The target is UPF0102 protein LBMAG06_06950 from Actinomycetota, or possibly one domain of it.

Target sequence: MTAHERAVVRMARARWAEDLVASTYQRDGYEIIARNWHCREGELDIVAVLQEARVKTIVVVEVRARASNYFGSALESVTPAKQKKLRSAAKKFLAKQSINYSAVRFDVASVMGVKIEIVRDAF

Starting minibinder sequence: DDLIEFLVKFIKEILKILLNFDMVNEEFVKNYQKIKDEIVKEAKDGDGHNEEKVVKKLQKIPEKLIKILDEFEEKEEKKKKKKKKKKQ

Folding the sequences together gives this model.
Amino acid sequence: MTAHERAVVRMARARWAEDLVASTYQRDGYEIIARNWHCREGELDIVAVLQEARVKTIVVVEVRARASNYFGSALESVTPAKQKKLRSAAKKFLAKQSINYSAVRFDVASVMGVKIEIVRDAF
Amino acid sequence: DDLIEFLVKFIKEILKILLNFDMVNEEFVKNYQKIKDEIVKEAKDGDGHNEEKVVKKLQKIPEKLIKILDEFEEKEEKKKKKKKKKKQ
């Protein structure tokens, strides 16, 4: 398997993981309002909205695709540096959206194959 | 724009990758495409109560296909470790 072929598989796994997470959130009643949003401060994988009565929560979901890696990367966490980038990017995203909201939540979704583990309000 | 559509696209892409890298043959791909199409037909023939059932059936396909991909990647990781041991 060539380096190019490994890159294709890696990119496909990342795309599959993000699509599966987005579909899972939609099924759970969230509305997806952005995917792969970029700014100078960072990148947001998925931005979703949950409306519960009068409370509108903006949810930023960081997606971690896990290949078949025998080191068990299931316990990986988002570093403090990445957290800072995500918070800065979310702030810039929301400033541009003119959206009324009550709260902002950051979730981490780990995907291995078709299995998803979500840590809500992870940071 | 719903979970069924995403699973159908997911299955098609996985099958293409497995075939392109010779992890499966054309007969395997045709068989799973036929199974996928039959399951999707159940959603069209149903009265709306069967969406969860169809999603469960569709999800089993990528579970099997991803295992094939995982096994291939595991073999590649073992080859890399043997090279590192030999270099040391």

Binding was never measured; every structure and outcome here comes from computational prediction.

## Mutant 1: E73T

The binder with E73T is predicted to be a weaker hit than the starting design. Glu73, in the binder's third helix, forms a salt bridge with target Arg13, whereas the mutant cannot be placed reliably on the target. Threonine is short, uncharged and less suited to a helix, so it probably cannot replace that pairing.

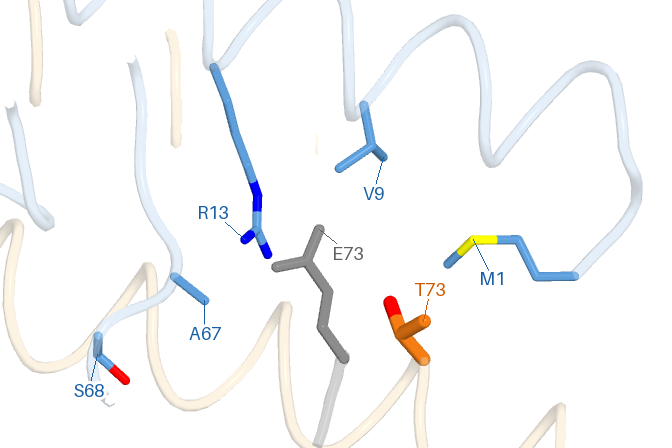
E73T near target Met1, Val9 and Arg13, with the old side chain in gray, the new one in orange and target residues in blue. The close-ups each come from a single predicted structure, whose polar contacts are dashed; the discussion ignores those that don't recur across predictions.

## Mutant 2: F6M

In mutant F6M, predicted target binding is diminished. Phe6, in the binder's first helix, only grazes target Ser23, yet methionine leaves the binding mode uncertain. So light a contact does little to explain the loss.

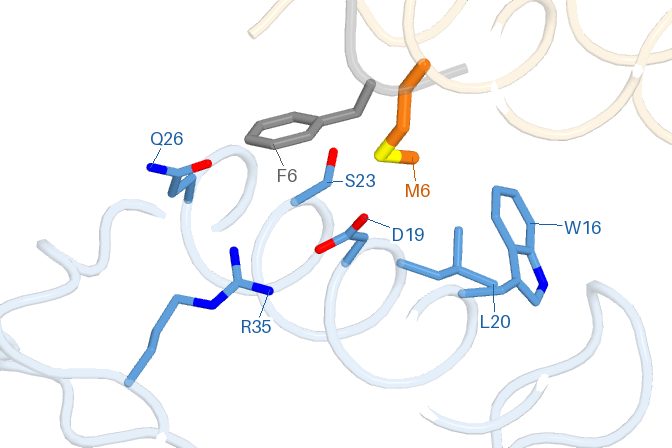
F6M with target Trp16, Asp19, Leu20 and Ser23.

## Mutant 3: F10Q/E13D/F21N/K80E

Carrying F10Q/E13D/F21N/K80E, the binder is expected to interact more weakly than the starting design. Beforehand, binder Phe10 rests on target Trp16, Glu13 pairs with Arg15 and hydrogen-bonds to Trp16, and Phe21 covers Glu5, Val8 and Val9. No dependable complex emerges afterward. Losing aromatic surface and shortening the acid may outweigh any relief of the repulsion between binder Lys80 and target Arg6, but the effects cannot be separated.

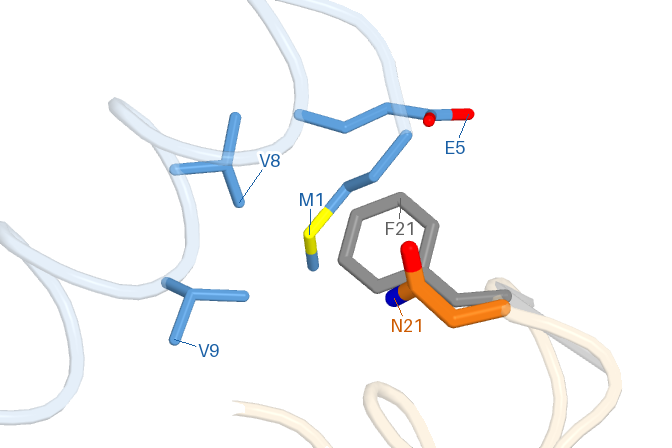
F21N, with the mutant laid onto the earlier design's pose, beside target Glu5, Val8 and Val9.

## Mutant 4: N20M

Judged against the starting design, the N20M variant's predicted hold on the target is firmer. Neither side chain at this first-helix position touches the target consistently, so contacts do not explain the gain. Methionine favors helices more than asparagine does and may steady the binder. This becomes the best design so far.

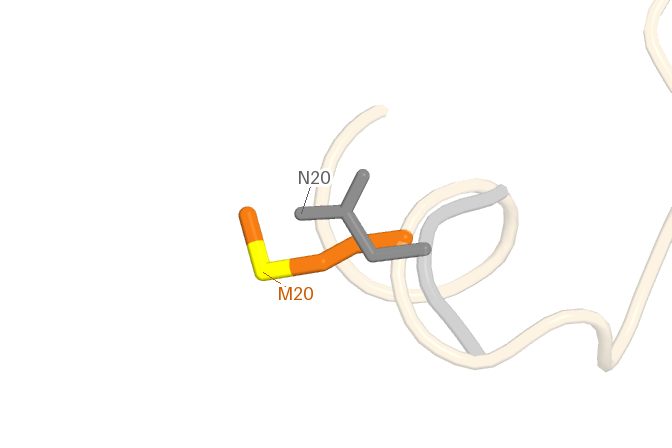
N20M, with no target residue close enough to be drawn.

## Mutant 5: D2I/I66L

The modelled interaction between the target and the D2I/I66L variant benefits. Binder Asp2 has no lasting contact, while Ile2 lies against target Ser23 and Gln26. In the third helix, Leu66 keeps isoleucine's contact with target Gly113 and also reaches Trp16. Both mutations add nonpolar contact, so either could be responsible. Both are carried forward with N20M.

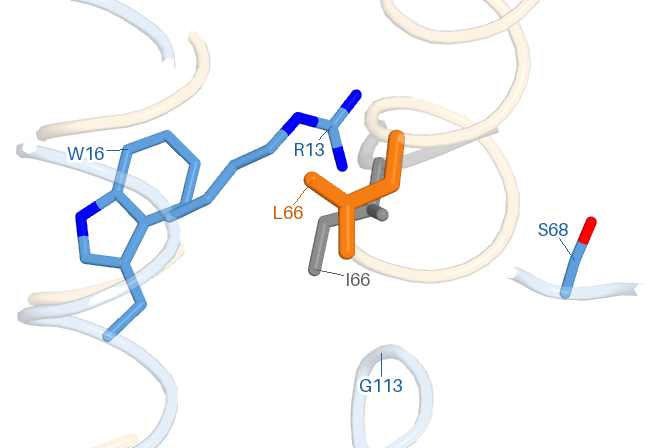
I66L with target Arg13, Trp16 and Gly113.

## Mutant 6: F6W/F72V

The binder with F6W/F72V is computed to be a weaker hit than the best design so far. Binder Phe6 by now sits against target Asp19 and Leu20, as does tryptophan, and Val72 retains phenylalanine's contact with target Met1. However, binder Leu69 loses touch with target Arg13. Enlarging one side chain while shrinking another may disturb how the helices sit.

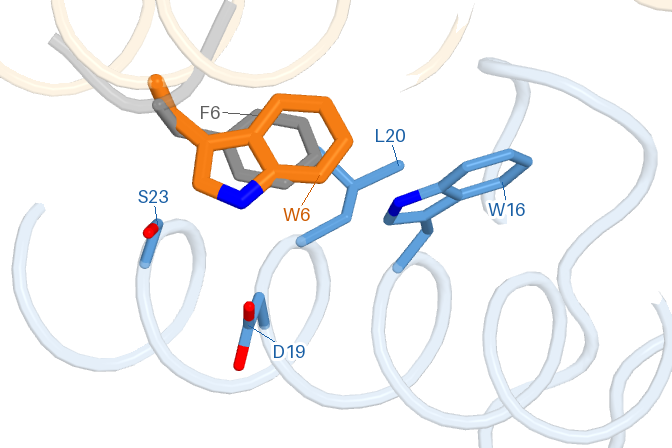
F6W with target Trp16, Asp19, Leu20 and Ser23.

## Mutant 7: I2M

For mutant I2M, modelled target binding is diminished. Binder Ile2 touches both Ser23 and Gln26 of the target, but methionine keeps only Gln26. The compact, branched side chain seems to fit this end of the target helix better than a long, flexible one.

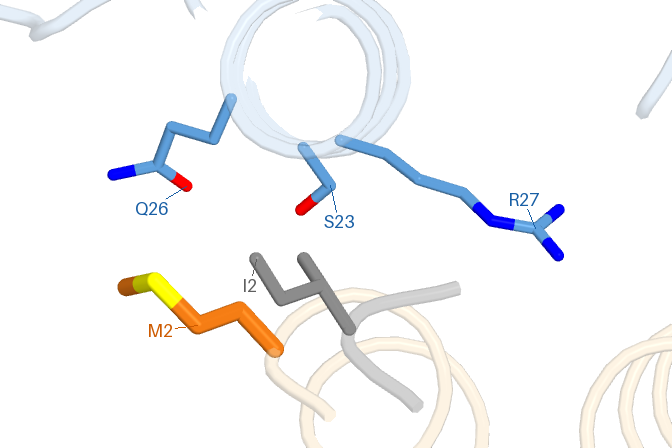
I2M with target Ser23, Gln26 and Arg27.

## Mutant 8: L7D/F21K/M23V/E73Y

Carrying L7D/F21K/M23V/E73Y, the binder forms a predicted interaction far weaker than that of the best design so far, and its position becomes uncertain. A charge replaces the Phe21 ring beside target Val8 and Val9, and tyrosine cannot reproduce the salt bridge from Glu73 to target Arg13. Binder Leu7 has no regular target contact, and Met23, in a loop, only brushes target Met1. Several mutations could each be damaging.

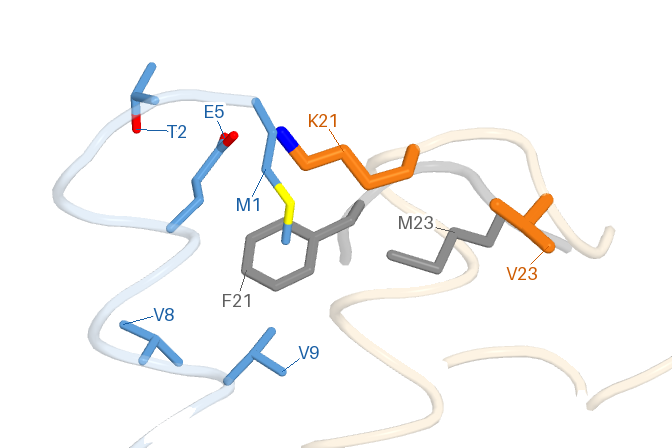
F21K and M23V, with the mutant laid onto the earlier design's pose, near target Met1, Glu5, Val8 and Val9.

## Mutant 9: K87N

Judged against the best design so far, the K87N variant's predicted hold is neither firmer nor looser. Position 87 lies at the lysine-rich end of the binder's third helix, where neither residue engages the target, so the charge appears dispensable. The mutation is not kept at this step.

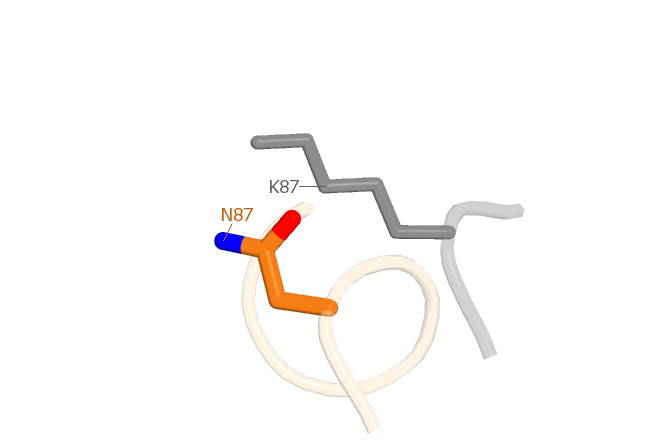
K87N, with the old binder laid onto the new pose and no target residue near enough to be drawn.

## Mutant 10: I17V/F21Y/E63D/E76Q

The predicted interaction between the target and the I17V/F21Y/E63D/E76Q variant suffers. Binder Val17 still meets target Trp16, but Tyr21 loses Val8 while keeping Glu5 and Val9, and the shorter Asp63 scarcely reaches Val114. Gln76 stays against target Met1 and adds a hydrogen bond to its backbone. That bond apparently fails to offset the combined changes elsewhere.

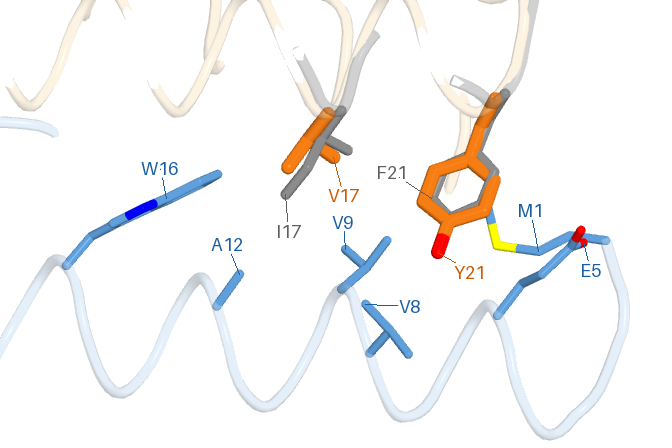
F21Y and I17V with target Glu5, Val8, Val9 and Trp16.

## Mutant 11: L7V

The binder with L7V is predicted to be a far weaker hit than the best design so far, with no trustworthy placement on the target. Leu7 makes no sustained target contact, so the interface offers no direct explanation. Leucine may support the binder's own fold in a way that the smaller, less helix-friendly valine cannot. The same inference fits the earlier mutant containing L7D.

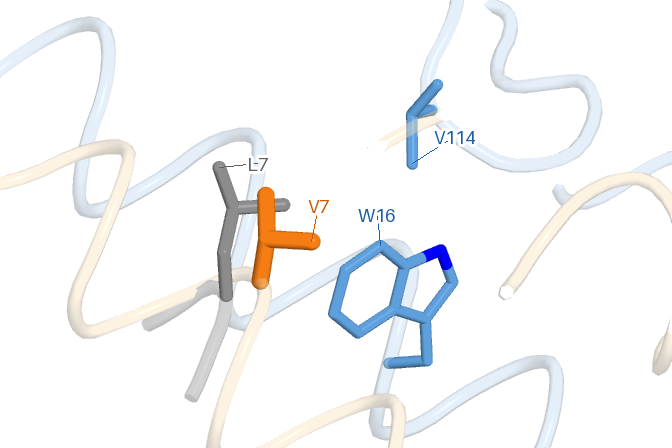
L7V with target Trp16 and Val114.

## Mutant 12: F6H/F21L

In mutant F6H/F21L, computed target binding is diminished. Where binder Phe6 presses against target Asp19 and Leu20, the more polar histidine only skims Asp19 and Ser23. Leu21 keeps target Glu5 but trades Val8 and Val9 for Met1, and binder Ile2 loses Ser23. The first helix seems less well seated, though neither mutation can be singled out.

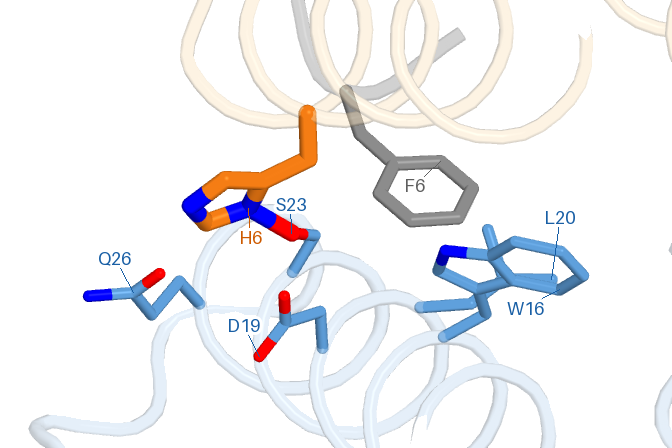
F6H with target Trp16, Asp19, Leu20 and Ser23.

## Mutant 13: F10M/F21L/K75E/K87N

Carrying F10M/F21L/K75E/K87N, the binder forms a modelled interaction stronger than that of the best design so far. Met10 preserves phenylalanine's contacts with target Trp16 and Val114. Leu21 keeps only Glu5, but binder Met20 now reaches target Glu5 and Val8, and Phe6 gains Trp16. Positions 75 and 87 remain without stable target contacts.

The first helix may be settling into a better fit. No single mutation can take the credit, although K87N alone made little difference earlier. F21L is evidently tolerable here, which casts suspicion on F6H in the preceding mutant. All four mutations are carried forward.

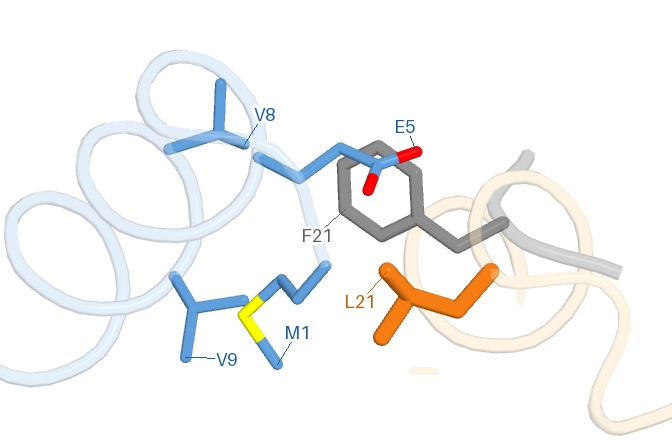
F21L with target Met1, Glu5, Val8 and Val9.

## Mutant 14: L66F

Judged against the best design so far, the L66F variant's expected hold is looser. Phenylalanine touches target Trp16 and Gly113 just as leucine does, and binder Glu76 even gains a salt bridge with target Arg6. These contacts do not account for the decline; the rigid ring may be too bulky for the space.

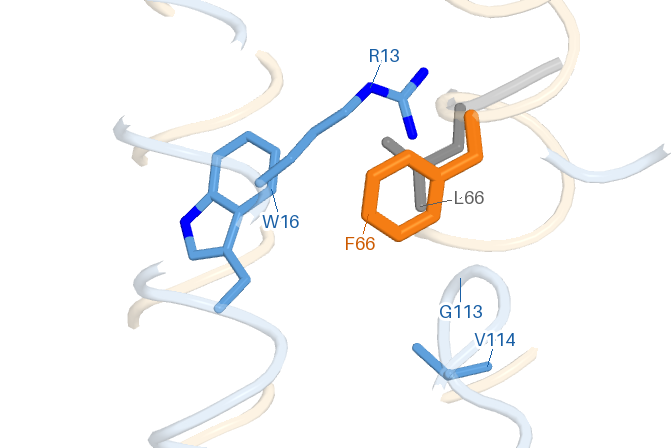
L66F with target Trp16, Gly113 and Val114.

## Mutant 15: M10Y/I14M/V55Y/Q59W

The computed interaction between the target and the M10Y/I14M/V55Y/Q59W variant suffers greatly, and no clear binding arrangement remains. In the parent, binder Met10 and Ile14 lie against target Trp16, Met10 and Gln59 meet Val114, and Val55 has no persistent target contact. Introducing three large aromatic side chains may overcrowd the interface or the binder itself.

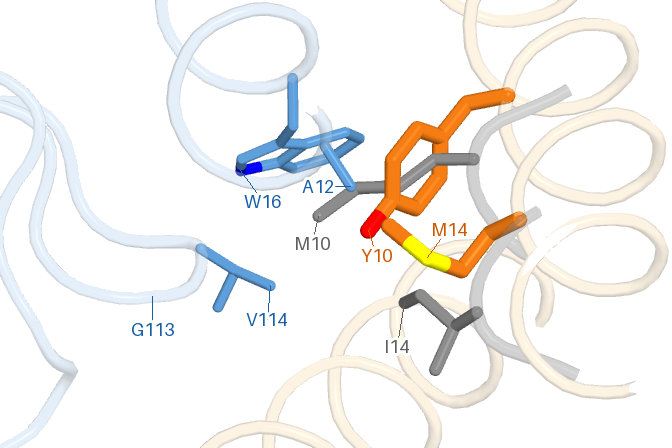
M10Y and I14M with target Trp16, Gly113 and Val114.

## Mutant 16: K83T

The binder with K83T is predicted to be a hit comparable to the best design so far. Neither residue at this position, late in the third helix, holds a target contact. Binder Glu76 gains a hydrogen bond to the backbone of target Met1 without evident benefit, and the mutation is not kept.

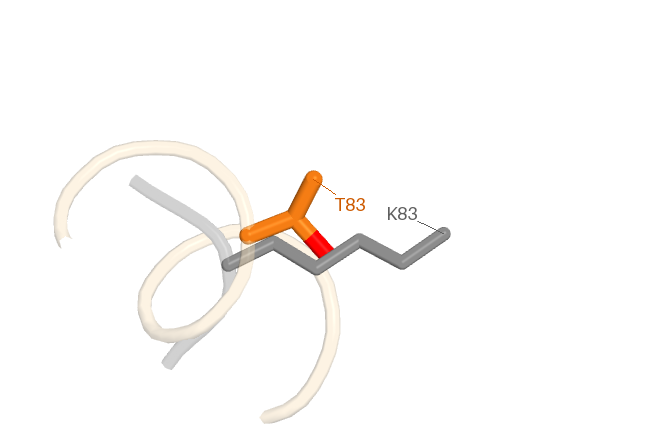
K83T, with no target residue within drawing range.

## Mutant 17: E77D

In mutant E77D, predicted target binding is preserved. The mutation shortens a third-helix side chain but keeps its charge, and neither acid engages the target. A new contact between binder Leu21 and target Met1 brings no clear advantage, so Glu77 stays.

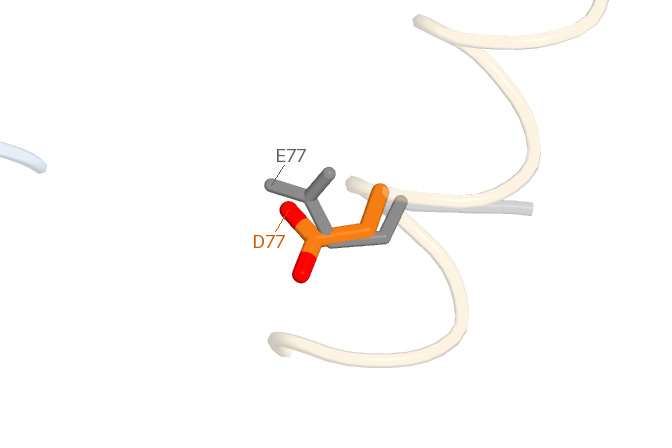
E77D, with no target residue close enough to appear.

## Mutant 18: E52P/E76L

Carrying E52P/E76L, the binder is expected to interact far more weakly than the best design so far, and the complex is no longer well defined. Binder Glu52 forms a salt bridge with target Arg27, while Glu76 rests against Met1. Proline removes that charge and tends to disrupt helices, making it the likelier culprit, but E76L may contribute.

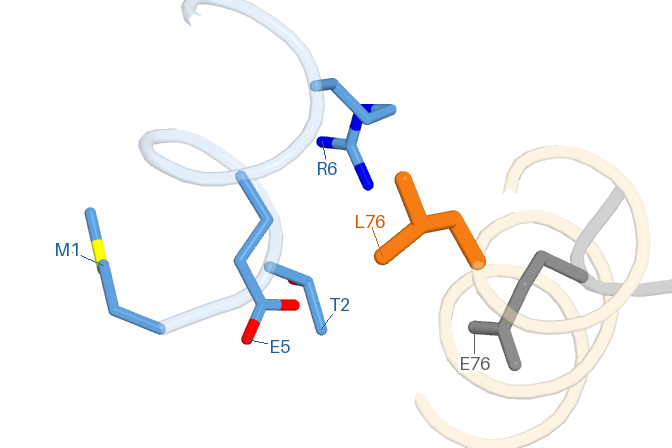
E76L with target Met1, Glu5 and Arg6.

## Mutant 19: Q59R

Judged against the best design so far, the Q59R variant's modelled hold is essentially unchanged. Like glutamine, binder Arg59 lies against target Val114, and it adds a hydrogen bond to that residue's backbone. Binder Leu21 also reaches target Met1. The new bond may merely replace one with water, and Gln59 is retained.

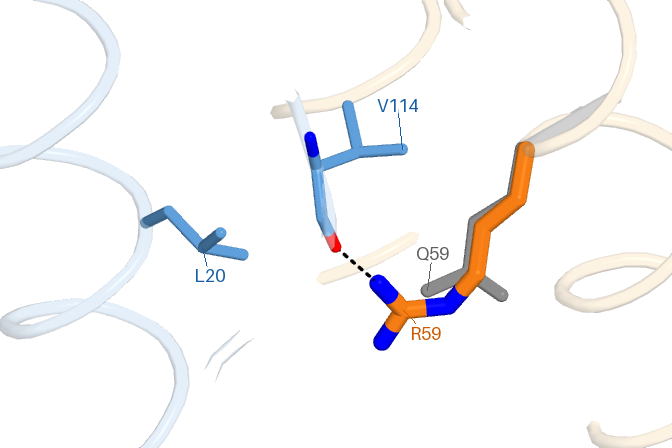
Q59R with target Leu20 and Val114.

## What the target asks of a binder

The best design overall is mutant 13, which carries D2I/F10M/N20M/F21L/I66L/K75E/K87N relative to the start. It is predicted to bind far better than the starting design, with a confidently modelled interface.

Final sequence: DILIEFLVKMIKEILKILLMLDMVNEEFVKNYQKIKDEIVKEAKDGDGHNEEKVVKKLQKIPEKLLKILDEFEEEEEKKKKKKKKKNQ

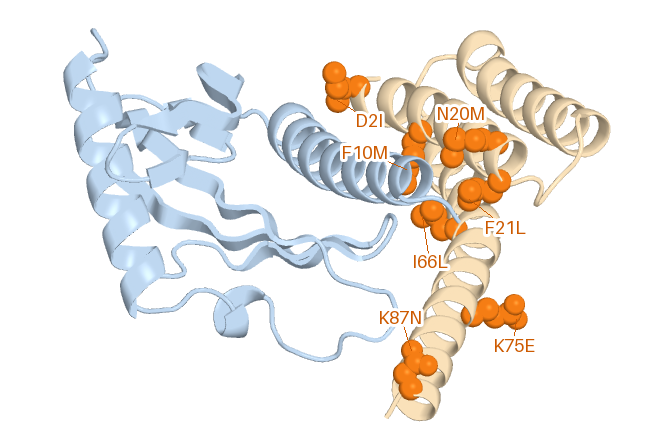
The final complex, with the target in pale blue, the binder in pale orange and side chains that differ from the start as orange spheres.

The predictions favor a nonpolar surface around target Trp16, supplied by binder Phe6, Met10, Ile14, Ile17 and Leu66. Phenylalanine at position 6, which also covers target Asp19 and Leu20, fares better than every mutant replacing it, and leucine beats phenylalanine at 66. Binder Met10, Gln59, Pro62, Glu63 and Leu66 meet the target's Gly113–Val114 loop.

Aliphatic side chains extend this surface along the target helix. At one end, binder Ile2, preferred over methionine, meets Ser23 and Gln26, and Leu3 meets Ser23 and Arg27. At the other, binder Met20 and Leu21 meet Glu5, Met20 also covers Val8, and Leu69 covers Val9.

The target's arginines are matched by acids in the favored design: binder Glu13 with Arg15, Glu52 with Arg27, and Asp70 and Glu73 with Arg13. Of these, only Glu73 is mutated alone, and predicted binding weakens.

The predictions argue against removing those acids, adding aromatic bulk around target Trp16 and Val114, putting polar residues at binder positions 10 and 21, or placing proline at 52, though much of this evidence comes from combined mutations. They also favor keeping binder Leu7 despite its lack of steady target contact, while the tested single mutations at 77, 83 and 87 make little difference.